# Side-chain preferences of a minibinder against a PPOX class oxidoreductase

A loop tryptophan lies between a patch of strands and a leucine-rich helical surface on the target, a PPOX class F420-dependent oxidoreductase from Catellatospora. A 63-residue helical minibinder is modelled across this site. All structures and changes in binding described here are computational predictions, and none has been confirmed by measurement.

Target sequence, possibly one domain of the protein: MPTVADLEFGNYLLVTTFRKDGRAVPTPVWAVRDGADIYVWTVTDSGKVKRLRRSSKVTISDCDVRGKVTGPTIPARARLLGPDETAAVRHLLIKKYGLLGRLTLWGSRIRRGLDGTIGVRITDPAA

Starting binder: VSEETIREIVREGRKSEDSILSLAMLVMRVAEDQGLSQAEAEALLIEVLKVYFKAVKEEEANQ

This is the structural model for those sequences.
């Protein structure tokens, strides 16, 4: 079973967060690797972020655009990032997704503003 | 890609918390299903965003 540092994934990552009652909520997201860590960009005012504020525990897996799992599912830790780190994540997304990434970030900025989205750093679970 | 498909993408994307990201992912899904080039997928996303923001603006004007 791979670690977060070793997990291979394509254009999409299935990030599973958990409700207070333990019910899993899987969400396919755009994700980009930077070194040992994986970075995700998402909407600040979302159920996913609310669940992460309560608990950093997630699972991740490679998936297709529809969220169908296409590889191993592994445990991970997800931490919400501050504004400067979130800005760095936007640059990583542009590098990976090109014009599609730029258009999506542009549309999100117009619809929600810069503070309406947040980066997430995904690491291996703590020892 | 037809106007009906574009309107369907916008409708489905608006149901999501991450509506702009959902539009982008739906565009990528259509591009894969229809064998669109990267340039065609980019053009589709531009059209989808235009329709999306027009619909948002019209909805606000009707309130």
């Amino acid at each position: 079973m791979p670690t977060v540092a070793d997990l291979e994934f394509g254009n999409y990552l299935l990030v599973t967060t958990f409700r207070k009652d333990g019910r899993a909520v899987p969400t396919p997201v755009w994700a980009v690797r930077d070194g040992a860590d994986i970075y995700v960009w998402t909407v600040t005012d979302s159920g996913k972020v609310k669940r992460l504020r309560r608990s950093s525990k997630v699972t991740i897996s490679d998936c297709d655009v529809r969220g169908k799992v296409t590889g191993p599912t592994i445990p991970a830790r997800a931490r919400l990032l501050g504004p400067d780190e979130t800005a760095a994540v936007r640059h990583l997304l542009i590098k990976k997704y090109g014009l599609l990434g730029r258009l999506t970030l542009w549309g999100s900025r117009i619809r929600r503003g810069l503070d309406g989205t947040i980066g997430v750093r995904i690491t291996d679970p703590a020892a | 890609v037809s106007e009906e498909t574009i309107r369907e993408i916008v409708r489905e994307g608006r149901k999501s918390e991450d509506s702009i990201l959902s539009l982008a992912m739906l565009v990528m899904r259509v591009a894969e299903d229809q064998g669109l080039s990267q340039a065609e997928a980019e053009a589709l996303l531009i059209e989808v965003l235009k329709v999306y923001f027009k619909a948002v603006k019209e909805e606000e004007a009707n309130q």

Each candidate is made from and compared with the parent, the best design so far. Mutations are always in the binder.

## 1. Ala24Phe

Ala24Phe is predicted to be harmless, and the parent stays. In binder helix 2, alanine touches the target's Trp30 and Thr104. Phenylalanine keeps Trp30 and trades Thr104 for Tyr12 and Leu100, but binder Met28 loses Tyr12 and Trp30. The ring apparently takes over its neighbor's packing without a net gain.

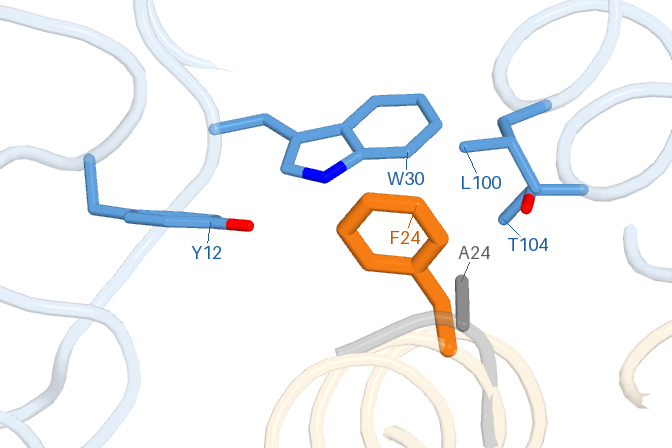
Ala24Phe with target Tyr12, Trp30, Leu100 and Thr104, showing the old side chain in gray, the new in orange and the target's residues in blue. Dashes in these pictures mark polar contacts in a single prediction; a bond that most other predictions lack is treated as absent in the text.

## 2. Asp18Val

Asp18Val is predicted to impair binding and is discarded. This loop aspartate hydrogen-bonds to target Thr42, rests against Val43 and forms a salt bridge with Lys48. The candidate cannot be placed reliably, plausibly because valine's hydrocarbon side chain offers neither charge nor hydrogen bonding.

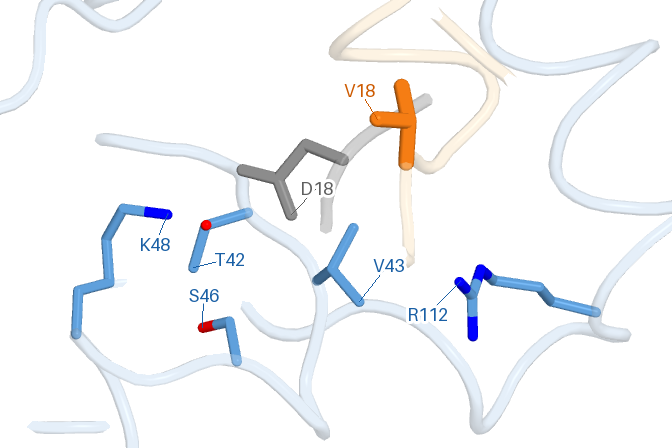
Asp18Val with target Thr42, Val43, Ser46, Lys48 and Arg112.

## 3. Asp33Ala

Asp33Ala leaves predicted binding about the same and is not adopted. The helix 2 aspartate pairs with target Arg66, whereas alanine makes no lasting contact. This salt bridge seems to contribute little, as is common when water competes for the charges.

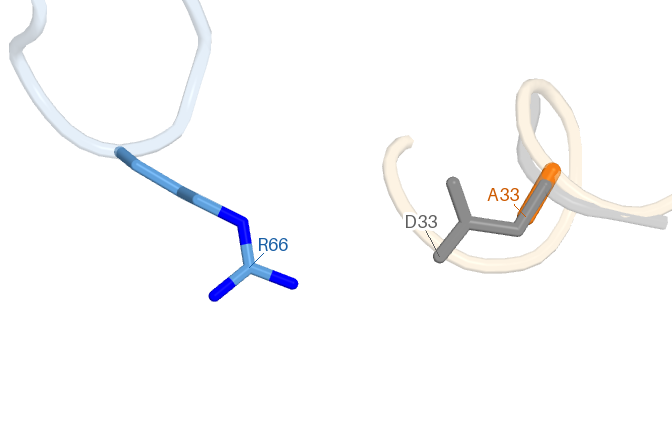
Asp33Ala with target Arg66.

## 4. Leu49Lys

Leu49Lys is predicted to be harmful, so leucine stays. From binder helix 3, it lies against the target's Leu103 and Trp106. The lysine candidate has no dependable pose; the likely cost is bringing a charge onto a nonpolar surface.

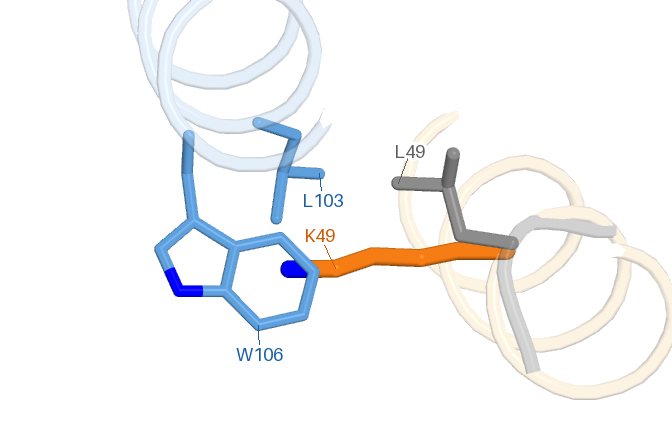
Leu49Lys, overlaid on the parent's pose, with target Leu103 and Trp106.

## 5. Glu17Asp and Met28Trp

Together, Glu17Asp and Met28Trp are predicted to impair binding and are dropped. Binder Glu17, in the loop, touches target Ser46 and hydrogen-bonds to the Gly47 backbone, while its own backbone bonds to Arg112. Binder Met28 contacts target Tyr12 and Trp30. Aspartate may fall short or tryptophan may crowd the site, but the candidate's pose is uncertain and the effects cannot be separated.

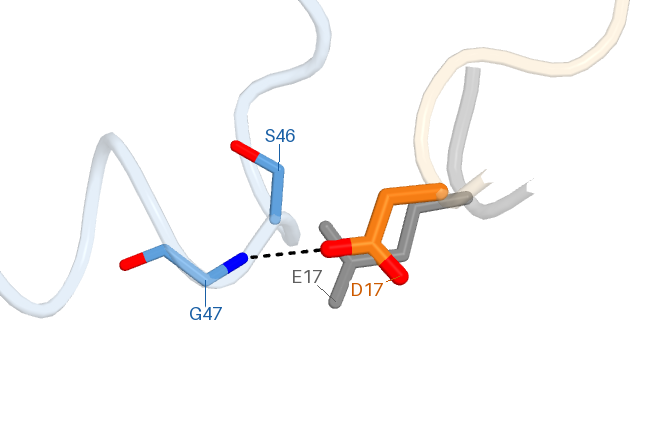
Glu17Asp with target Ser46 and Gly47.

## 6. Glu32Ile and Tyr52His

The pairing of Glu32Ile with Tyr52His is predicted to be harmful and is set aside. Binder Glu32, in helix 2, only grazes target Tyr12 and Val65, whereas Tyr52, in helix 3, lies against target Arg111 and hydrogen-bonds to it. No reliable complex emerges. The shorter histidine may miss that arginine, although isoleucine could share the blame.

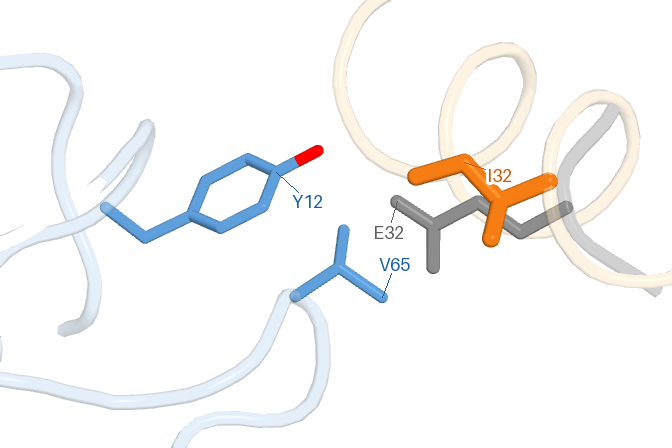
Glu32Ile, overlaid on the parent's pose, with target Tyr12 and Val65.

## 7. Ser19Arg and Leu45Ile

Ser19Arg combined with Leu45Ile is predicted to impair binding, and neither is kept. Binder Ser19, in helix 2, brushes target Arg112, and Leu45, in helix 3, meets target Leu100 and Leu103. The new pose is unresolved. Repulsion between arginines and a poor fit of isoleucine's branched side chain are both possible causes.

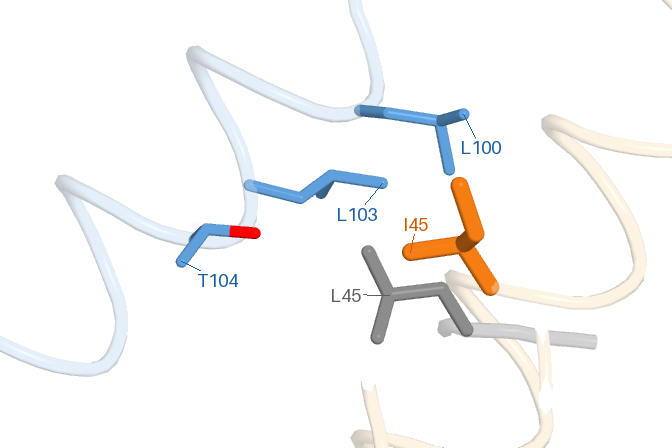
Leu45Ile, overlaid on the parent's pose, with target Leu100, Leu103 and Thr104.

## 8. Ala41Met

Ala41Met is predicted to improve binding, and this candidate becomes the parent. The helix 3 alanine scarcely reaches target Leu100, while methionine settles against it. The longer, flexible side chain probably closes a gap and buries more nonpolar surface.

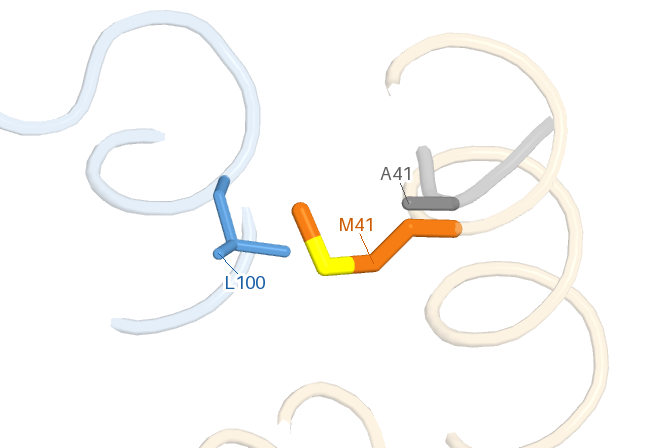
Ala41Met with target Leu100.

## 9. Arg29Ile

Arg29Ile is predicted to be harmful and is not retained. Both side chains contact target Val65 and Arg66 from helix 2, and isoleucine removes a close approach of positive charges. Elsewhere, binder Val56 gains target Arg111 while binder Leu49 loses target Trp106. That loss may matter, but the contacts do not clearly explain the result.

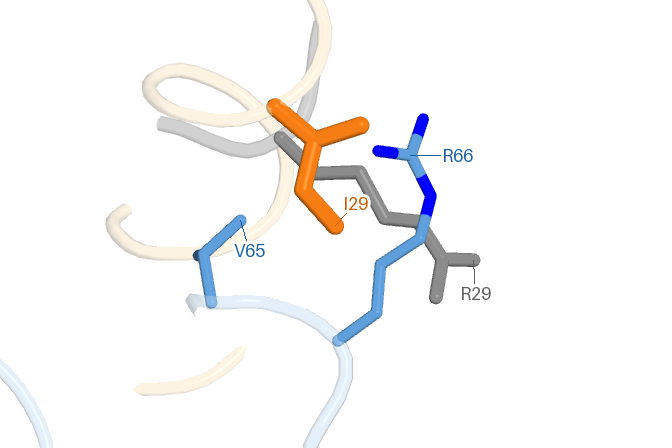
Arg29Ile with target Val65 and Arg66.

## 10. Leu21Gln

Leu21Gln is predicted to improve binding greatly and is carried forward. In helix 2, leucine simply rests on target Trp30. Glutamine lies against both Trp30 and Trp41 and hydrogen-bonds to their backbones, while binder Met25 gains contact with target Val29. Although the surrounding side chains are aromatic, the main chain here offers polar groups, which an amide can satisfy and leucine cannot. This probably accounts for the gain.

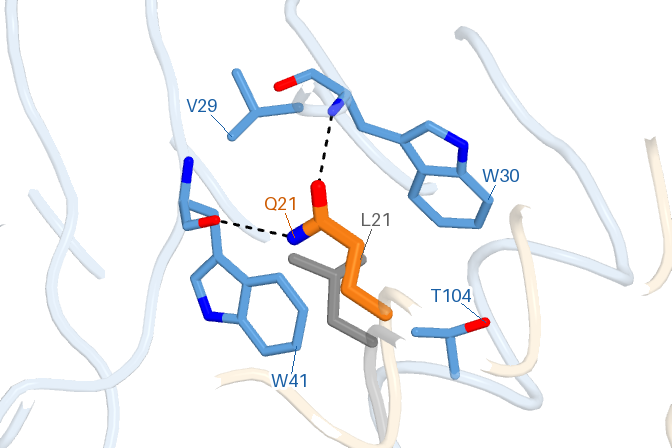
Leu21Gln with target Val29, Trp30, Trp41 and Thr104.

## 11. Asp33Gln and Met41Phe

Asp33Gln with Met41Phe is predicted to be very harmful, and the parent stands. In the parent, Asp33 pairs with target Arg66 and Met41 contacts target Leu100; the candidate has no trustworthy pose. Because Asp33Ala is tolerated in an earlier parent, the rigid phenylalanine is the likelier cause, though it is not tested alone.

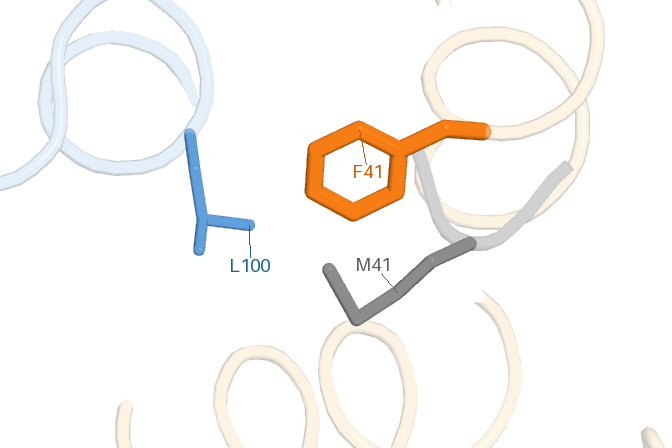
Met41Phe with target Leu100.

## 12. Met41Leu

Met41Leu is predicted to impair binding, so methionine remains. Both residues touch target Leu100, leaving the contacts uninformative. Considered alongside alanine and phenylalanine, the result suggests that this position needs reach and flexibility as well as a nonpolar side chain.

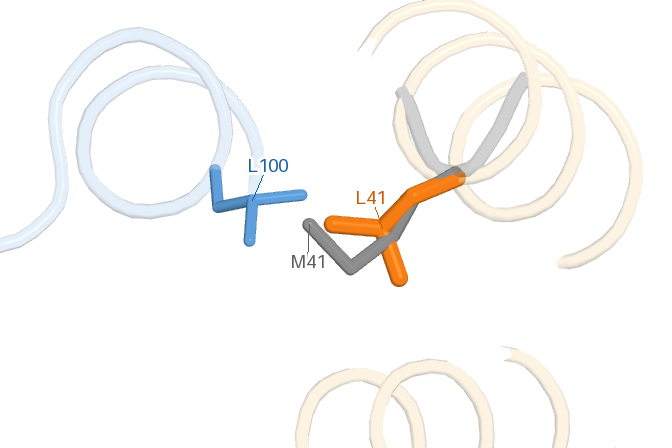
Met41Leu with target Leu100.

## 13. Leu45Met

Leu45Met is predicted to be helpful and enters the parent. The partners are still target Leu100 and Leu103, so no new contact explains the gain. An unbranched chain may conform better to these leucines, which would also fit the result for the candidate carrying isoleucine here.

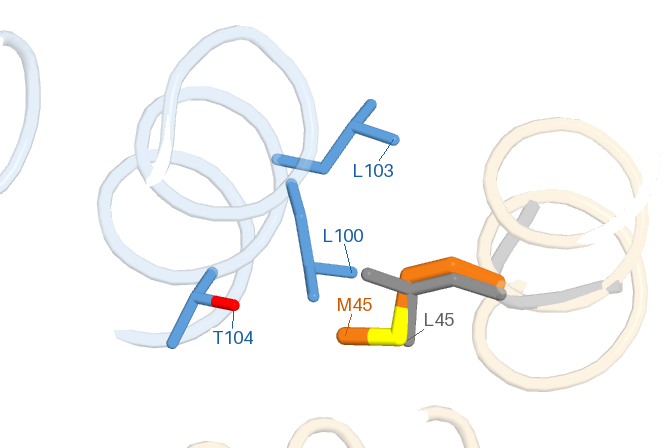
Leu45Met with target Leu100, Leu103 and Thr104.

## 14. Ala24Val and Val56Gly

Jointly, Ala24Val and Val56Gly are predicted to impair binding severely and are discarded. Valine at 24 keeps target Trp30 and Leu100 but loses Thr104, and glycine at 56, in helix 3, gives up target Arg111. Binder Gln21 also loses its contact with Trp30 and its hydrogen bonds to the Trp30 and Trp41 backbones, which may explain the size of the effect. Valine's branching could displace helix 2, or glycine could loosen helix 3; neither mutation is isolated.

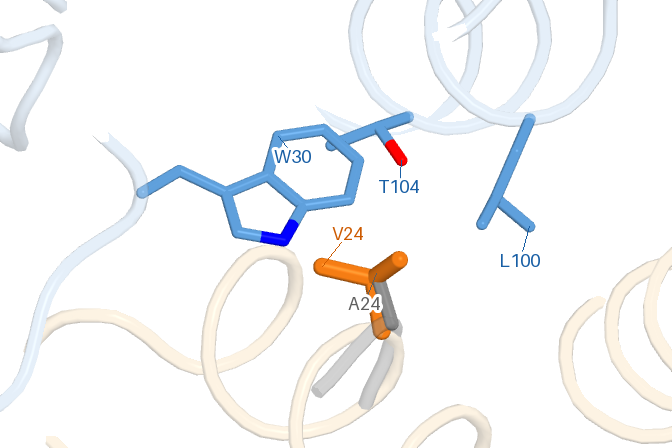
Ala24Val with target Trp30, Leu100 and Thr104.

## 15. Ile20Leu

Ile20Leu is predicted to be harmless, but brings no advantage and is not kept. From helix 2, isoleucine touches target Thr104, Gly107, Ser108 and Arg111, and leucine retains all but Thr104. This stretch of target helix seems to accept either shape.

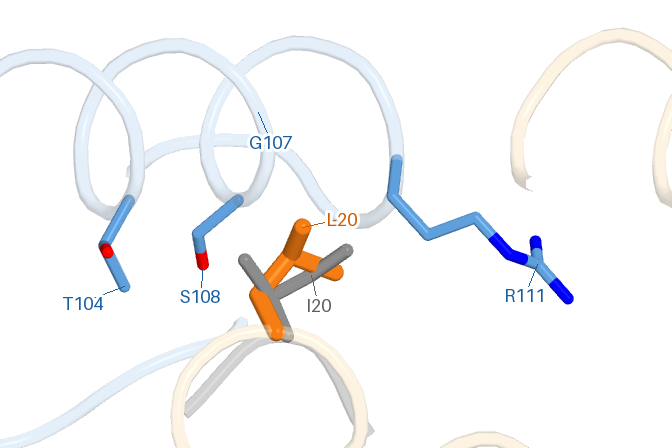
Ile20Leu with target Thr104, Gly107, Ser108 and Arg111.

## 16. Met28Tyr

For Met28Tyr, the predicted harm is large, and the parent is unchanged. Methionine now nestles among target Asn11, Tyr12, Trp30, Tyr97 and Leu100. Tyrosine hydrogen-bonds to Asn11 and keeps Leu100, but loses the aromatic partners. A stiff ring apparently cannot follow this pocket, and the new bond does not compensate.

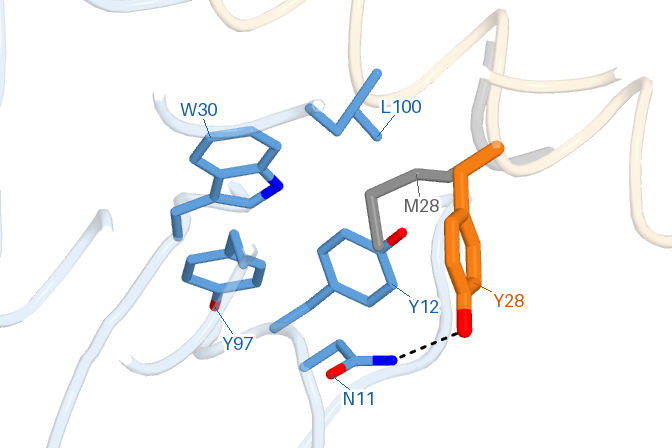
Met28Tyr with target Asn11, Tyr12, Trp30, Tyr97 and Leu100.

## 17. Leu23Ala and Glu42Asp

Leu23Ala together with Glu42Asp is predicted to improve binding, and both pass into the parent. Position 23, in helix 2, has no persistent target contact before or after, and either acid at 42, in helix 3, touches target Leu99. Binder Asp33 loses its salt bridge to target Arg66, again suggesting that it is dispensable. The contacts do not explain the gain, and neither mutation can be credited alone.

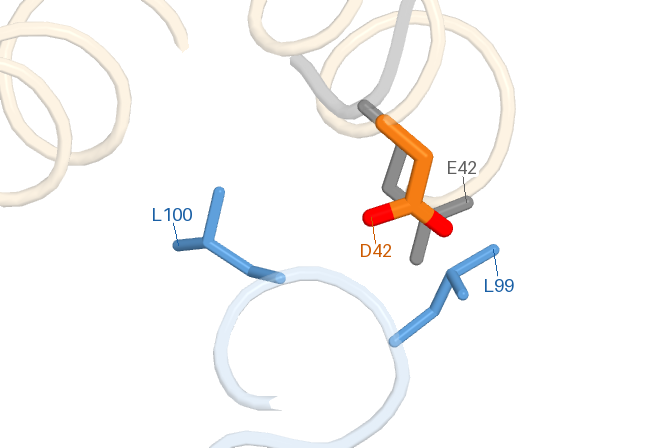
Glu42Asp with target Leu99 and Leu100.

## 18. Gln21Trp

Gln21Trp is predicted to be very harmful, so glutamine stays. Its amide bonds to the backbones of target Trp30 and Trp41, whereas the tryptophan candidate cannot be positioned reliably. The indole is probably too bulky, and it cannot reproduce the amide's ability to both donate and accept hydrogen bonds.

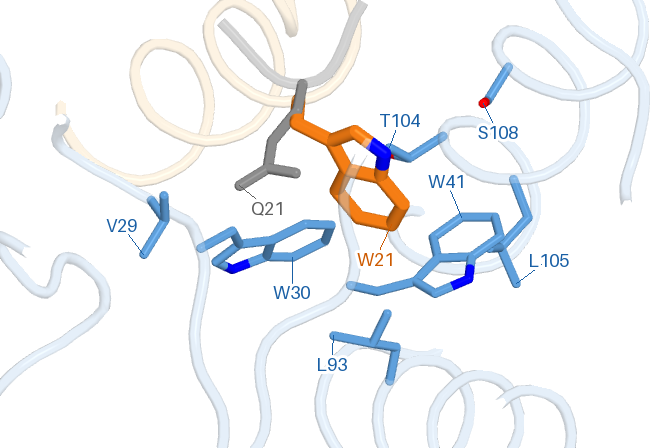
Gln21Trp with target Val29, Trp30, Trp41, Leu93, Thr104, Leu105 and Ser108.

## The resulting design

The best design is candidate 17, carrying Leu21Gln, Leu23Ala, Ala41Met, Glu42Asp and Leu45Met. Its interface is modelled with confidence, and it is predicted to bind far better than the starting design.

Final binder: VSEETIREIVREGRKSEDSIQSAAMLVMRVAEDQGLSQAEMDALMIEVLKVYFKAVKEEEANQ

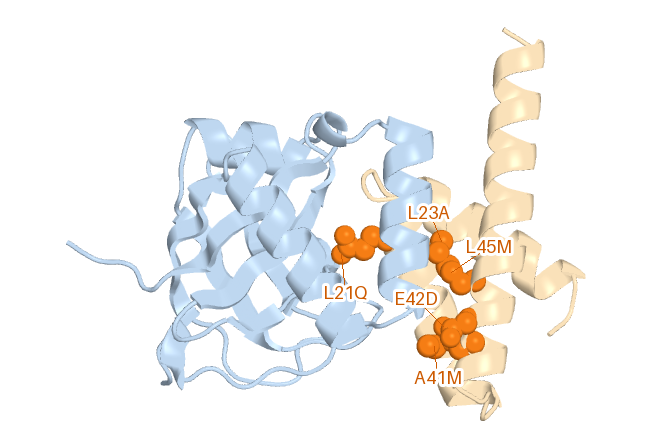
The whole final complex, with the target in pale blue, the binder in pale orange and side chains that differ from the start as orange spheres.

## What the target wants from a binder

The predictions favor polar side chains where the target offers polar partners. Glutamine at binder position 21, bonded to the backbones of target Trp30 and Trp41, gives the largest single gain. Asp18 suits target Thr42 and Lys48. Binder Glu17, by target Gly47, and binder Tyr52, on target Arg111, also appear worth keeping, though each is changed only within a pair.

On the nonpolar surfaces, the predictions favor flexible methionines: at 28 in the pocket by target Tyr12 and Trp30, and at 41 and 45 against the leucine-rich helix. Leucine suits 49, either isoleucine or leucine serves at 20, and Arg29 is preferred to isoleucine for unclear reasons. The Asp33 salt bridge appears optional.

The predictions argue against a large ring at 21 or 28, leucine and possibly phenylalanine at 41, valine at 18, lysine at 49, and changes that pull Gln21 away from the target's backbone.